# Editing a minibinder against ribonuclease VapC

The target is ribonuclease VapC from Actinomycetota, a member of a family of RNA-cleaving toxins in toxin–antitoxin systems. Its site is a mostly helical surface where leucines and a valine lie among charged and polar residues.

Target sequence: MSAQLVVVDSSVAVKWFVHEGENHVPAALDLLQGHLDGVVTLAAPEHLRLEVLNALRYRKLDDVHLLEAADRLDLVQLQWFAVDGALARSAVALSGKYPLTIYDAVFTALAKRLDCDLVTDDRQFAESGACQVRALG

Starting 74-residue minibinder: SKEELEEALLKLPVEQIKQLLNFVKTSEVKPNYGFLKRVVEQFGKTKEKADKKGEKERKKLIKELFDVVEKKAQ

Backbone model:
């Protein structure tokens, strides 16, 4: 009925597409598998799409592979949340209180709205204390 | 049912079916029939008028899609 809900950030989602130089890839793939199986529901704000694509561009993936990644993000059916005015205002408040950019604070704001963990491989979130964080791995 | 899922998949443009097949074939995760059903429910509304042209190709691709899903489930 209700699968466990977690928010994921780009540090997790990038590992679904590139493995070289990445830690905890098996844990990231297990998380995606659980989502596909319906055991866990992975949620994300819509700007995750751009963060992932930008990270892959920085890793020098060509246009064909970037378009494939965008398509796969749609296919896996994450639970997407618009970055609406309320979420943006929460992100501003969190960014003013914790050492997070507004972009990063959107992830913590969403996790707090949904009353769930943020799963991440980015130490910044765990060190901030802004929300409940589950380390990947 | 599998028959209901095939019927729903046939309503998708051939390019979306190819996209699904490529994902299931090349992905390190193992999508199942429940996942395919969720995909169809999200995509099916935008292509209500898939025509009869290319139905043979779509049926072939869907059969291959099911075969890959079942093989990876083993």
């Amino acid at each position: 009925m209700s699968a466990q809900l977690v928010v994921v950030d780009s540090s997790v989602a990038v590992k679904w597409f590139v493995h070289e130089g990445e830690n905890h890839v098996p844990a990231a793939l297990d998380l995606l598998q659980g989502h596909l199986d319906g055991v866990v529901t992975l949620a994300a704000p819509e700007h995750l799409r751009l963060e992932v694509l930008n990270a892959l561009r920085y890793r020098k993936l060509d246009d064909v592979h970037l378009l494939e990644a965008a398509d796969r993000l749609d296919l896996v059916q994450l639970q997407w949340f618009a970055v609406d005015g309320a979420l943006a205002r929460s992100a501003v408040a969190l960014s003013g209180k914790y050492p997070l950019t507004i972009y990063d604070a959107v992830f913590t704001a969403l996790a707090k709205r949904l009353d769930c963990d943020l799963v991440t491989d980015d130490r910044q979130f765990a060190e901030s204390g802004a929300c409940q964080v589950r380390a990947l791995g | 049912s599998k028959e209901e899922l095939e019927e729903a998949l046939l309503k998708l443009p051939v390019e979306q079916i190819k996209q699904l097949l490529n994902f299931v074939k090349t992905s390190e995760v193992k999508p199942n029939y429940g996942f395919l059903k969720r995909v169809v429910e999200q995509f099916g509304k935008t292509k209500e008028k898939a025509d009869k042209k290319g139905e043979k190709e779509r049926k072939k691709l869907i059969k291959e899609l099911f075969d890959v899903v079942e093989k990876k489930a083993q």

All structures and outcomes here are computed rather than measured, and real binding may differ. Each mutant is made from the running best, initially the starting design, and compared with it.

## p.Phe35Val + p.Phe43Val

Both edits shrink aromatic residues in binder helix 3: Phe35 rests against target Leu36, Leu75 and Val76, and Phe43 against target Leu75. Judged against the running best, the pair confers greatly diminished predicted binding and is dropped.

The mutant cannot be placed reliably on the target. Two valines probably cover too little of this hydrophobic patch.

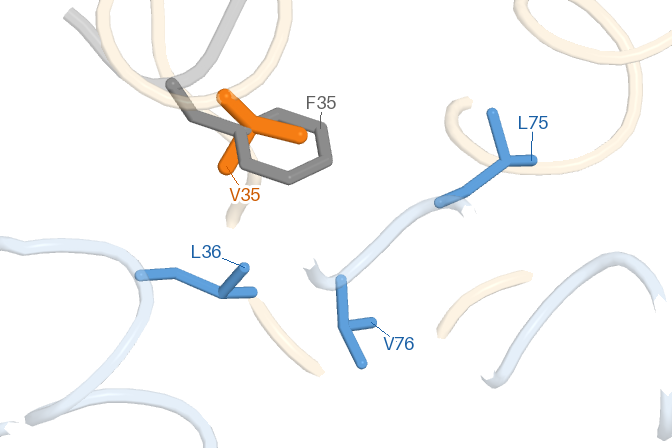
Binder p.Phe35Val beside target Leu36, Leu75 and Val76, with the old side chain gray, the new one orange and target residues blue. The close-ups each come from a single predicted structure, whose polar contacts are dashed; some don't hold up in repeat predictions, and the text doesn't count them.

## p.Phe23Gln + p.Gln42Met

Binder Phe23, in helix 2, lies against target Arg72, Leu75 and Val76, while Gln42, in helix 3, meets target Gln77. Introduced into this binder, the edits are a large predicted setback and are discarded.

No trustworthy binding arrangement emerges. Replacing a ring with a polar amide over hydrophobic residues is a plausible cause, though methionine may contribute.

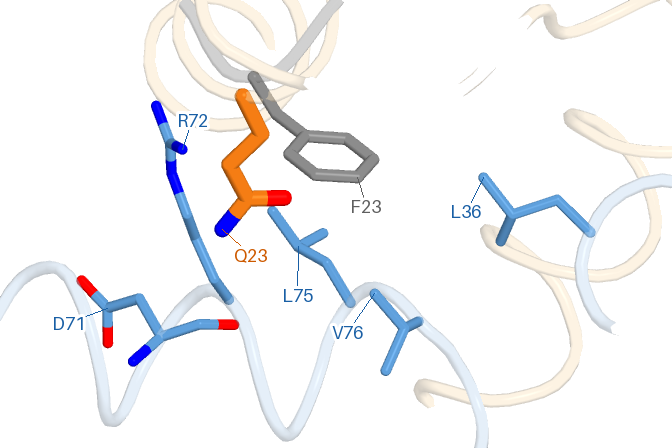
Binder p.Phe23Gln, overlaid on the earlier pose, near target Arg72, Leu75 and Val76.

## p.Leu20Tyr + p.Phe35Ser

Binder Leu20, in helix 2, touches target Leu75, part of the patch that binder Phe35 covers. Calculations indicate that these edits disfavor complex formation, so the starting design stays.

The binder's placement is uncertain here too. Serine, like valine, may be too small for position 35, but neither is tested alone.

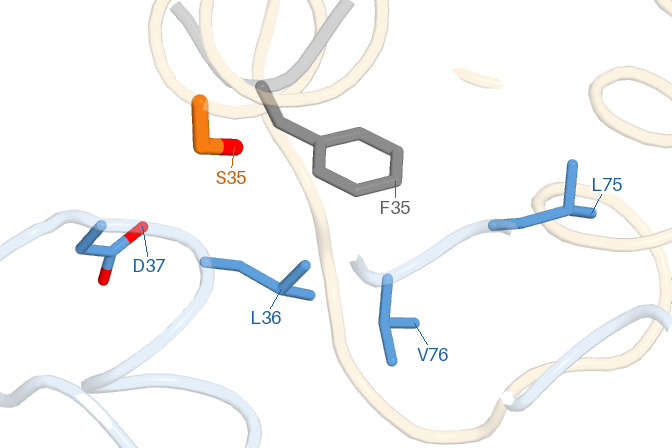
Binder p.Phe35Ser with target Leu36, Leu75 and Val76.

## p.Gln19Leu + p.Arg38Met

Binder Gln19, in helix 2, leans on target Asp71, and Arg38, in helix 3, hydrogen-bonds to the backbone of target Leu36. The prediction flags this pair as probably indistinguishable from the running best, and it is not kept.

Leu19 touches target Asp71 and Leu75, while Met38 finds no lasting partner. The added packing may offset the lost hydrogen bond.

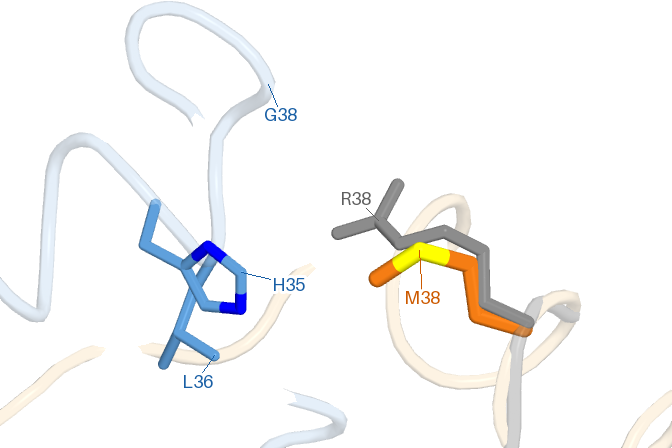
Binder p.Arg38Met near target His35, Leu36 and Gly38.

## p.Lys30Arg + p.Gln42His

Lys30, in the binder loop between helices 2 and 3, uses its backbone to hydrogen-bond to target Gln33. Binder Gln42 contacts target Gln77. This mutant is predicted to leave the binder better able to bind, and becomes the running best.

Arg30 and His42 make the same contacts as their predecessors, which leaves the gain unexplained.

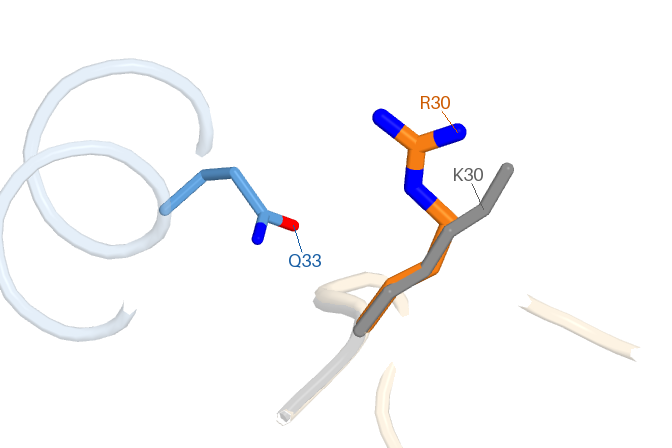
Binder p.Lys30Arg beside target Gln33.

## p.Ser27Gly

Binder loop residue Ser27 only grazes target Arg72. With glycine there, predicted engagement with the target fades, and serine stays.

Gly27 grazes the same arginine, but binder Val29 loses contact with target Leu29. Glycine allows more backbone freedom, which may loosen the loop and displace nearby side chains.

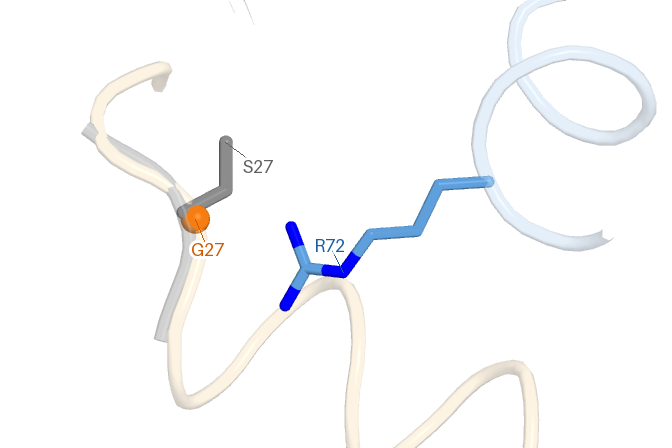
Binder p.Ser27Gly beside target Arg72.

## p.Gln19Lys

In the running best, binder Gln19 both touches and hydrogen-bonds to target Asp71. Judged against that design, lysine confers improved predicted binding and is carried forward.

Lys19 keeps the packing and forms a salt bridge with Asp71, while binder Arg38 gains a hydrogen bond to the backbone of target His35. This lone edit earns the credit, probably by placing a positive charge beside the carboxylate.

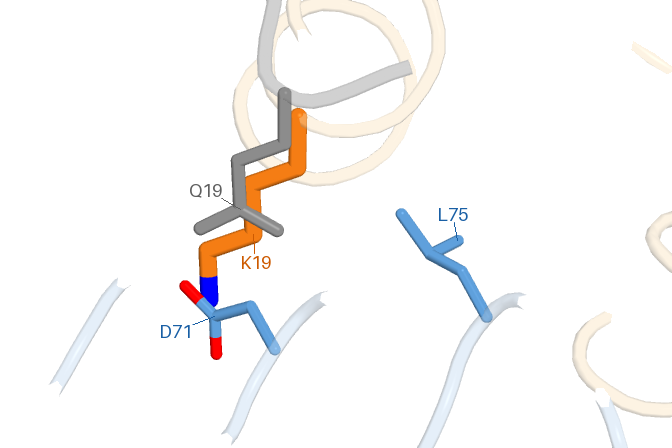
Binder p.Gln19Lys with target Asp71 and Leu75.

## p.Val39Ala + p.His42Tyr

In binder helix 3, Val39 brushes target Leu75 and Gln77, and His42 rests on that glutamine. Together, the edits are a predicted setback for binding and are set aside.

Ala39 brushes only Gln77, and Tyr42 still rests on it. Binder Leu20 and Phe23 gain packing, but Arg38 loses its bond to target His35. Alanine may leave target Leu75 less well covered, though tyrosine could also be responsible.

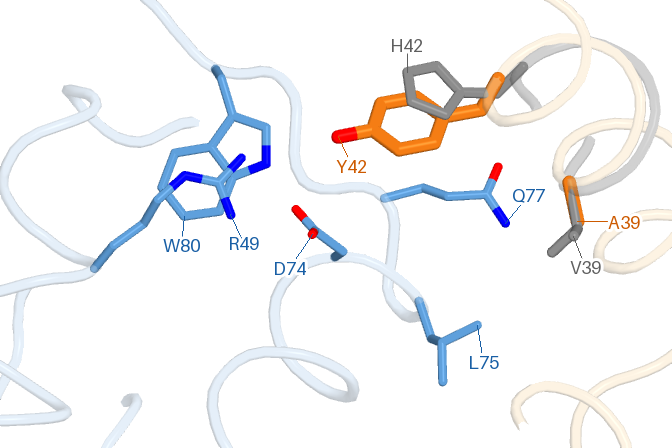
Binder p.Val39Ala + p.His42Tyr near target Asp74, Leu75 and Gln77.

## p.Lys19Arg + p.Pro31Ser

Binder Lys19 pairs with target Asp71, and loop residue Pro31 sits against target Leu36. The calculations indicate that these edits disfavor the complex, and neither is retained.

Arg19 preserves the salt bridge, whereas Ser31 makes no stable contact, although binder Phe23 now reaches Leu36. Losing proline's nonpolar ring and rigidity seems the likelier cost.

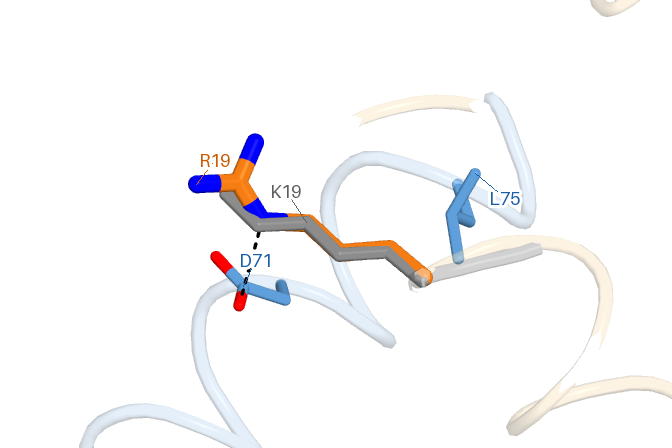
Binder p.Lys19Arg with target Asp71 and Leu75.

## p.Ser27Arg + p.Asn32Lys

In the binder loop, Ser27 lightly touches target Arg72, and Asn32 skims target Leu36 and Asp37. The prediction flags this mutant as probably looser than the running best, which stands.

Lys32 gains a salt bridge with Asp37, but Arg27 has no consistent partner. Binder Thr26, Glu28 and Val29 lose interactions with target Arg72, His19 and Gln33, respectively. Repulsion between Arg27 and target Arg72 may unsettle the loop.

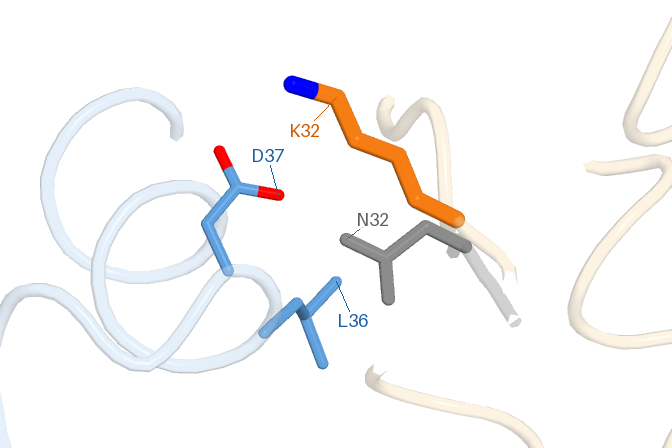
Binder p.Asn32Lys beside target Leu36 and Asp37.

## p.Leu20Ile + p.Arg30Ser

Binder Leu20 now just reaches target Leu75, and the Arg30 backbone bonds to target Gln33. The mutant is expected to leave the binder far less able to bind, and is rejected.

Ile20 has no dependable contact, while Ser30 keeps the backbone bond. The binder shifts, forming hydrogen bonds elsewhere but losing the links from Lys19 to target Asp71 and from Asn22 to target Glu68. Those losses may account for the drop, though either edit could trigger the shift.

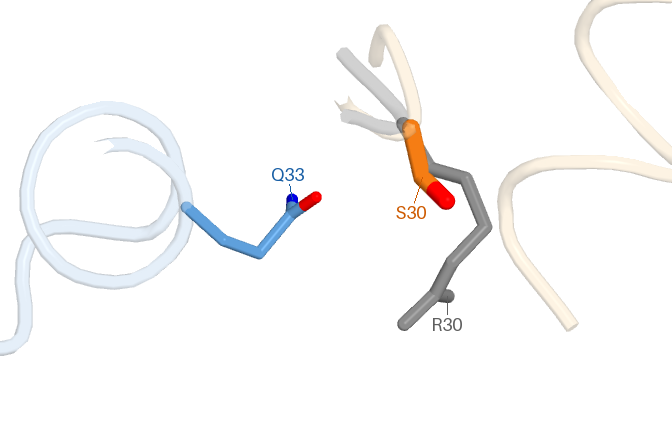
Binder p.Arg30Ser beside target Gln33.

## p.Asn32His + p.His42Lys

Binder Asn32 skims target Leu36 and Asp37, and binder His42 lies against target Gln77. This mutant's modelled engagement weakens, so the running best is unchanged.

His32 rests against Asp37 and hydrogen-bonds to it and to the Leu36 backbone. Lys42 still meets Gln77, but binder Arg38 loses its bond to target His35. That loss, or a preference for histidine at position 42, may outweigh the added contacts.

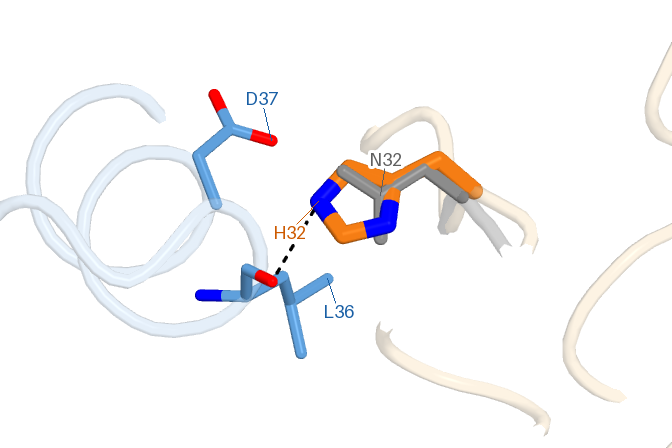
Binder p.Asn32His with target Leu36 and Asp37.

## p.Glu28Ala + p.Phe35Trp

Binder loop residue Glu28 hydrogen-bonds to target His19 and touches target Leu29. Binder Phe35 covers target Leu36, Leu75 and Val76. Against the running best, the pair confers essentially no change in predicted binding and is not adopted.

Ala28 keeps only the Leu29 contact. Trp35 gives up Val76 but hydrogen-bonds to the Leu75 backbone, and binder Val39 settles against that leucine. Gains and losses plausibly cancel.

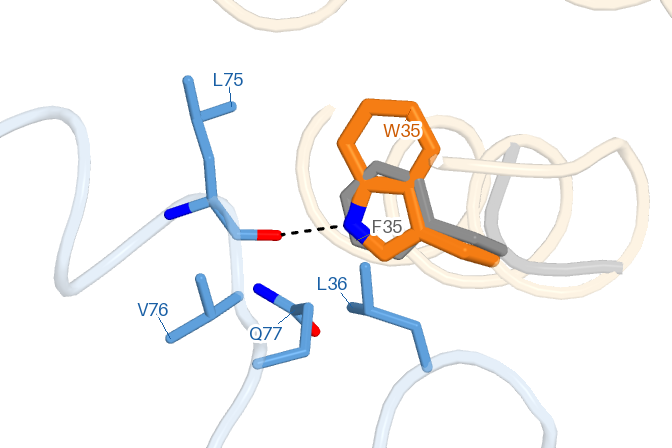
Binder p.Phe35Trp among target Leu36, Leu75, Val76 and Gln77.

## p.Ser27Ile + p.Phe35His

Binder Ser27 makes only glancing contact with target Arg72, while Phe35 spans target Leu36, Leu75 and Val76. Introduced together, the edits are a predicted improvement, and both join the running best.

Ile27 nestles against target Leu32 and Arg72. Binder His35 still touches Leu36 and hydrogen-bonds to the backbones of Leu75 and Val76. Binder Asn32 gains a bond to the Leu36 backbone, and Val39 packs against Leu75. Isoleucine probably fills unused space, while histidine offers a ring that can also satisfy backbone polar groups. Their contributions cannot be separated.

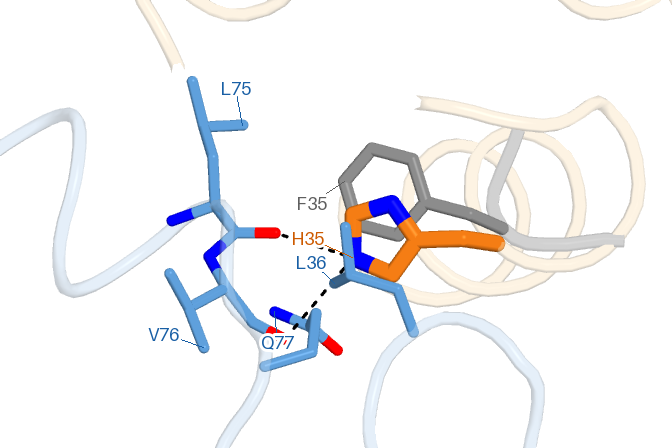
Binder p.Phe35His among target Leu36, Leu75, Val76 and Gln77.

## p.Lys19Tyr + p.Phe23Tyr

In binder helix 2, Lys19 forms the salt bridge with target Asp71, and Phe23 contacts target Arg72, Leu75 and Val76. Calculations indicate that the two tyrosines strongly disfavor complex formation, and they are dropped.

Tyr19 touches Asp71 and Leu75, with a hydrogen bond replacing the salt bridge. Tyr23 retains only Leu75, and binder Asn22, Ile27 and His35 also lose interactions. The missing charge and a poorly accommodated hydroxyl at position 23 may both matter.

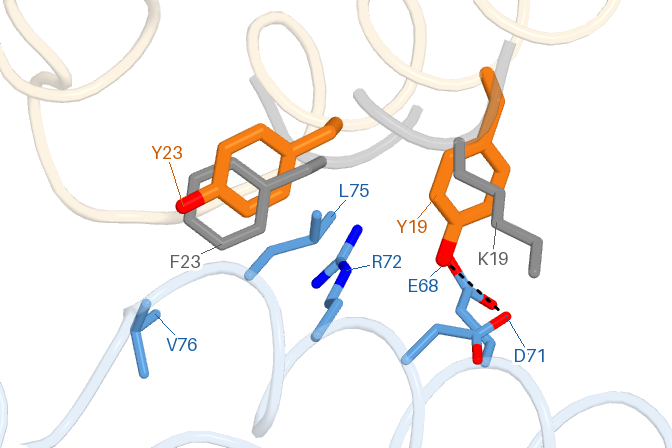
Binder p.Lys19Tyr + p.Phe23Tyr near target Asp71, Arg72, Leu75 and Val76.

## p.Glu28Pro + p.Phe43Leu

Binder Glu28 bonds to target His19 and leans on target Leu29, while binder Phe43 meets target Leu75. The prediction flags this mutant as probably tighter than the running best, which it replaces.

Pro28 keeps only the Leu29 contact, and Leu43 scarcely reaches Leu75. The binder's Thr26 backbone gains a hydrogen bond to target Arg72, while Asn22 loses its bond to target Glu68. Contacts alone do not explain the gain, but proline may hold the loop in a suitable shape.

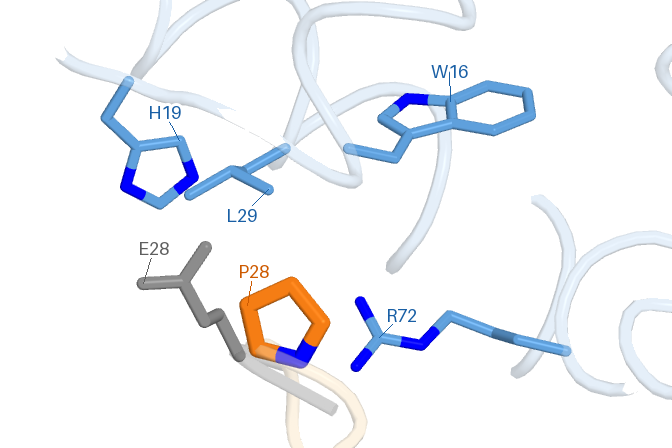
Binder p.Glu28Pro near target Trp16, His19, Leu29 and Arg72.

## p.Asn22Tyr + p.His35Lys

Binder Asn22, in helix 2, now only brushes target Glu68. Binder His35 touches target Leu36 and Val76 and bonds to the Leu75 and Val76 backbones. The mutant is predicted to leave the binder much less able to bind, and is not kept.

Tyr22 lies against Glu68, and Lys35 retains only the Leu36 contact and the Val76 bond. Despite gains elsewhere, binder Ile27 leaves target Arg72 and Arg38 loses its bond to target Leu36. Flexible lysine probably replaces the ring poorly, though tyrosine may share the blame.

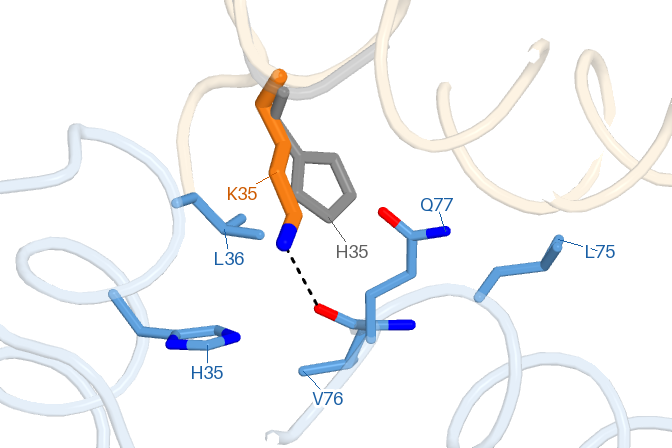
Binder p.His35Lys among target Leu36, Leu75 and Val76.

## The final design

The overall best carries p.Gln19Lys + p.Ser27Ile + p.Glu28Pro + p.Lys30Arg + p.Phe35His + p.Gln42His + p.Phe43Leu. It is predicted to bind far better than the starting design, and its interface is modelled with confidence.

Final sequence: SKEELEEALLKLPVEQIKKLLNFVKTIPVRPNYGHLKRVVEHLGKTKEKADKKGEKERKKLIKELFDVVEKKAQ

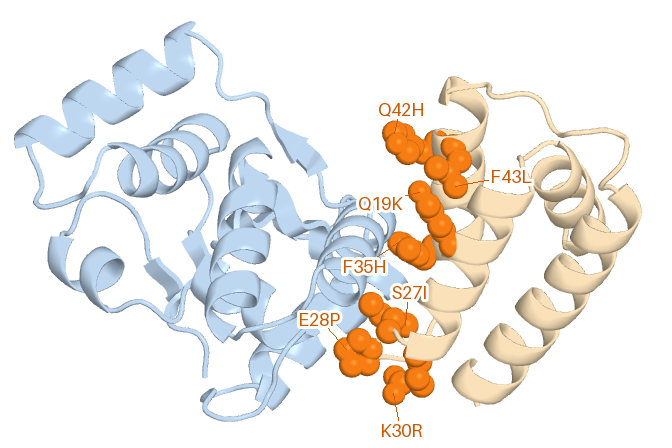
The final complex, with the target pale blue, the binder pale orange and side chains that differ from the start as orange spheres.

## What this target wants from a binder

The predictions favor covering target Leu36, Leu75 and Val76 with phenylalanine at binder position 23 and a ring at 35, where histidine also bonds to the target backbone. Binder Leu20 and Val39 support this core. Around it, they favor lysine at 19 facing target Asp71, the only gain isolated to one edit, and designs with binder His42 against target Gln77.

In the binder loop, the favored designs place nonpolar Ile27, Pro28 and Val29 over the patch around target Leu29 and Leu32 and retain Pro31. Binder Thr26 and the Arg30 backbone supply hydrogen bonds to target Arg72 and Gln33, respectively.

The predictions disfavor glycine at binder position 27. On the weaker evidence of paired edits, they also disfavor arginine there, small residues or lysine at 35, and glutamine or tyrosine at 23. New polar contacts, such as those to target Asp37, bring no predicted benefit in the mutants that trade established interactions for them at position 32.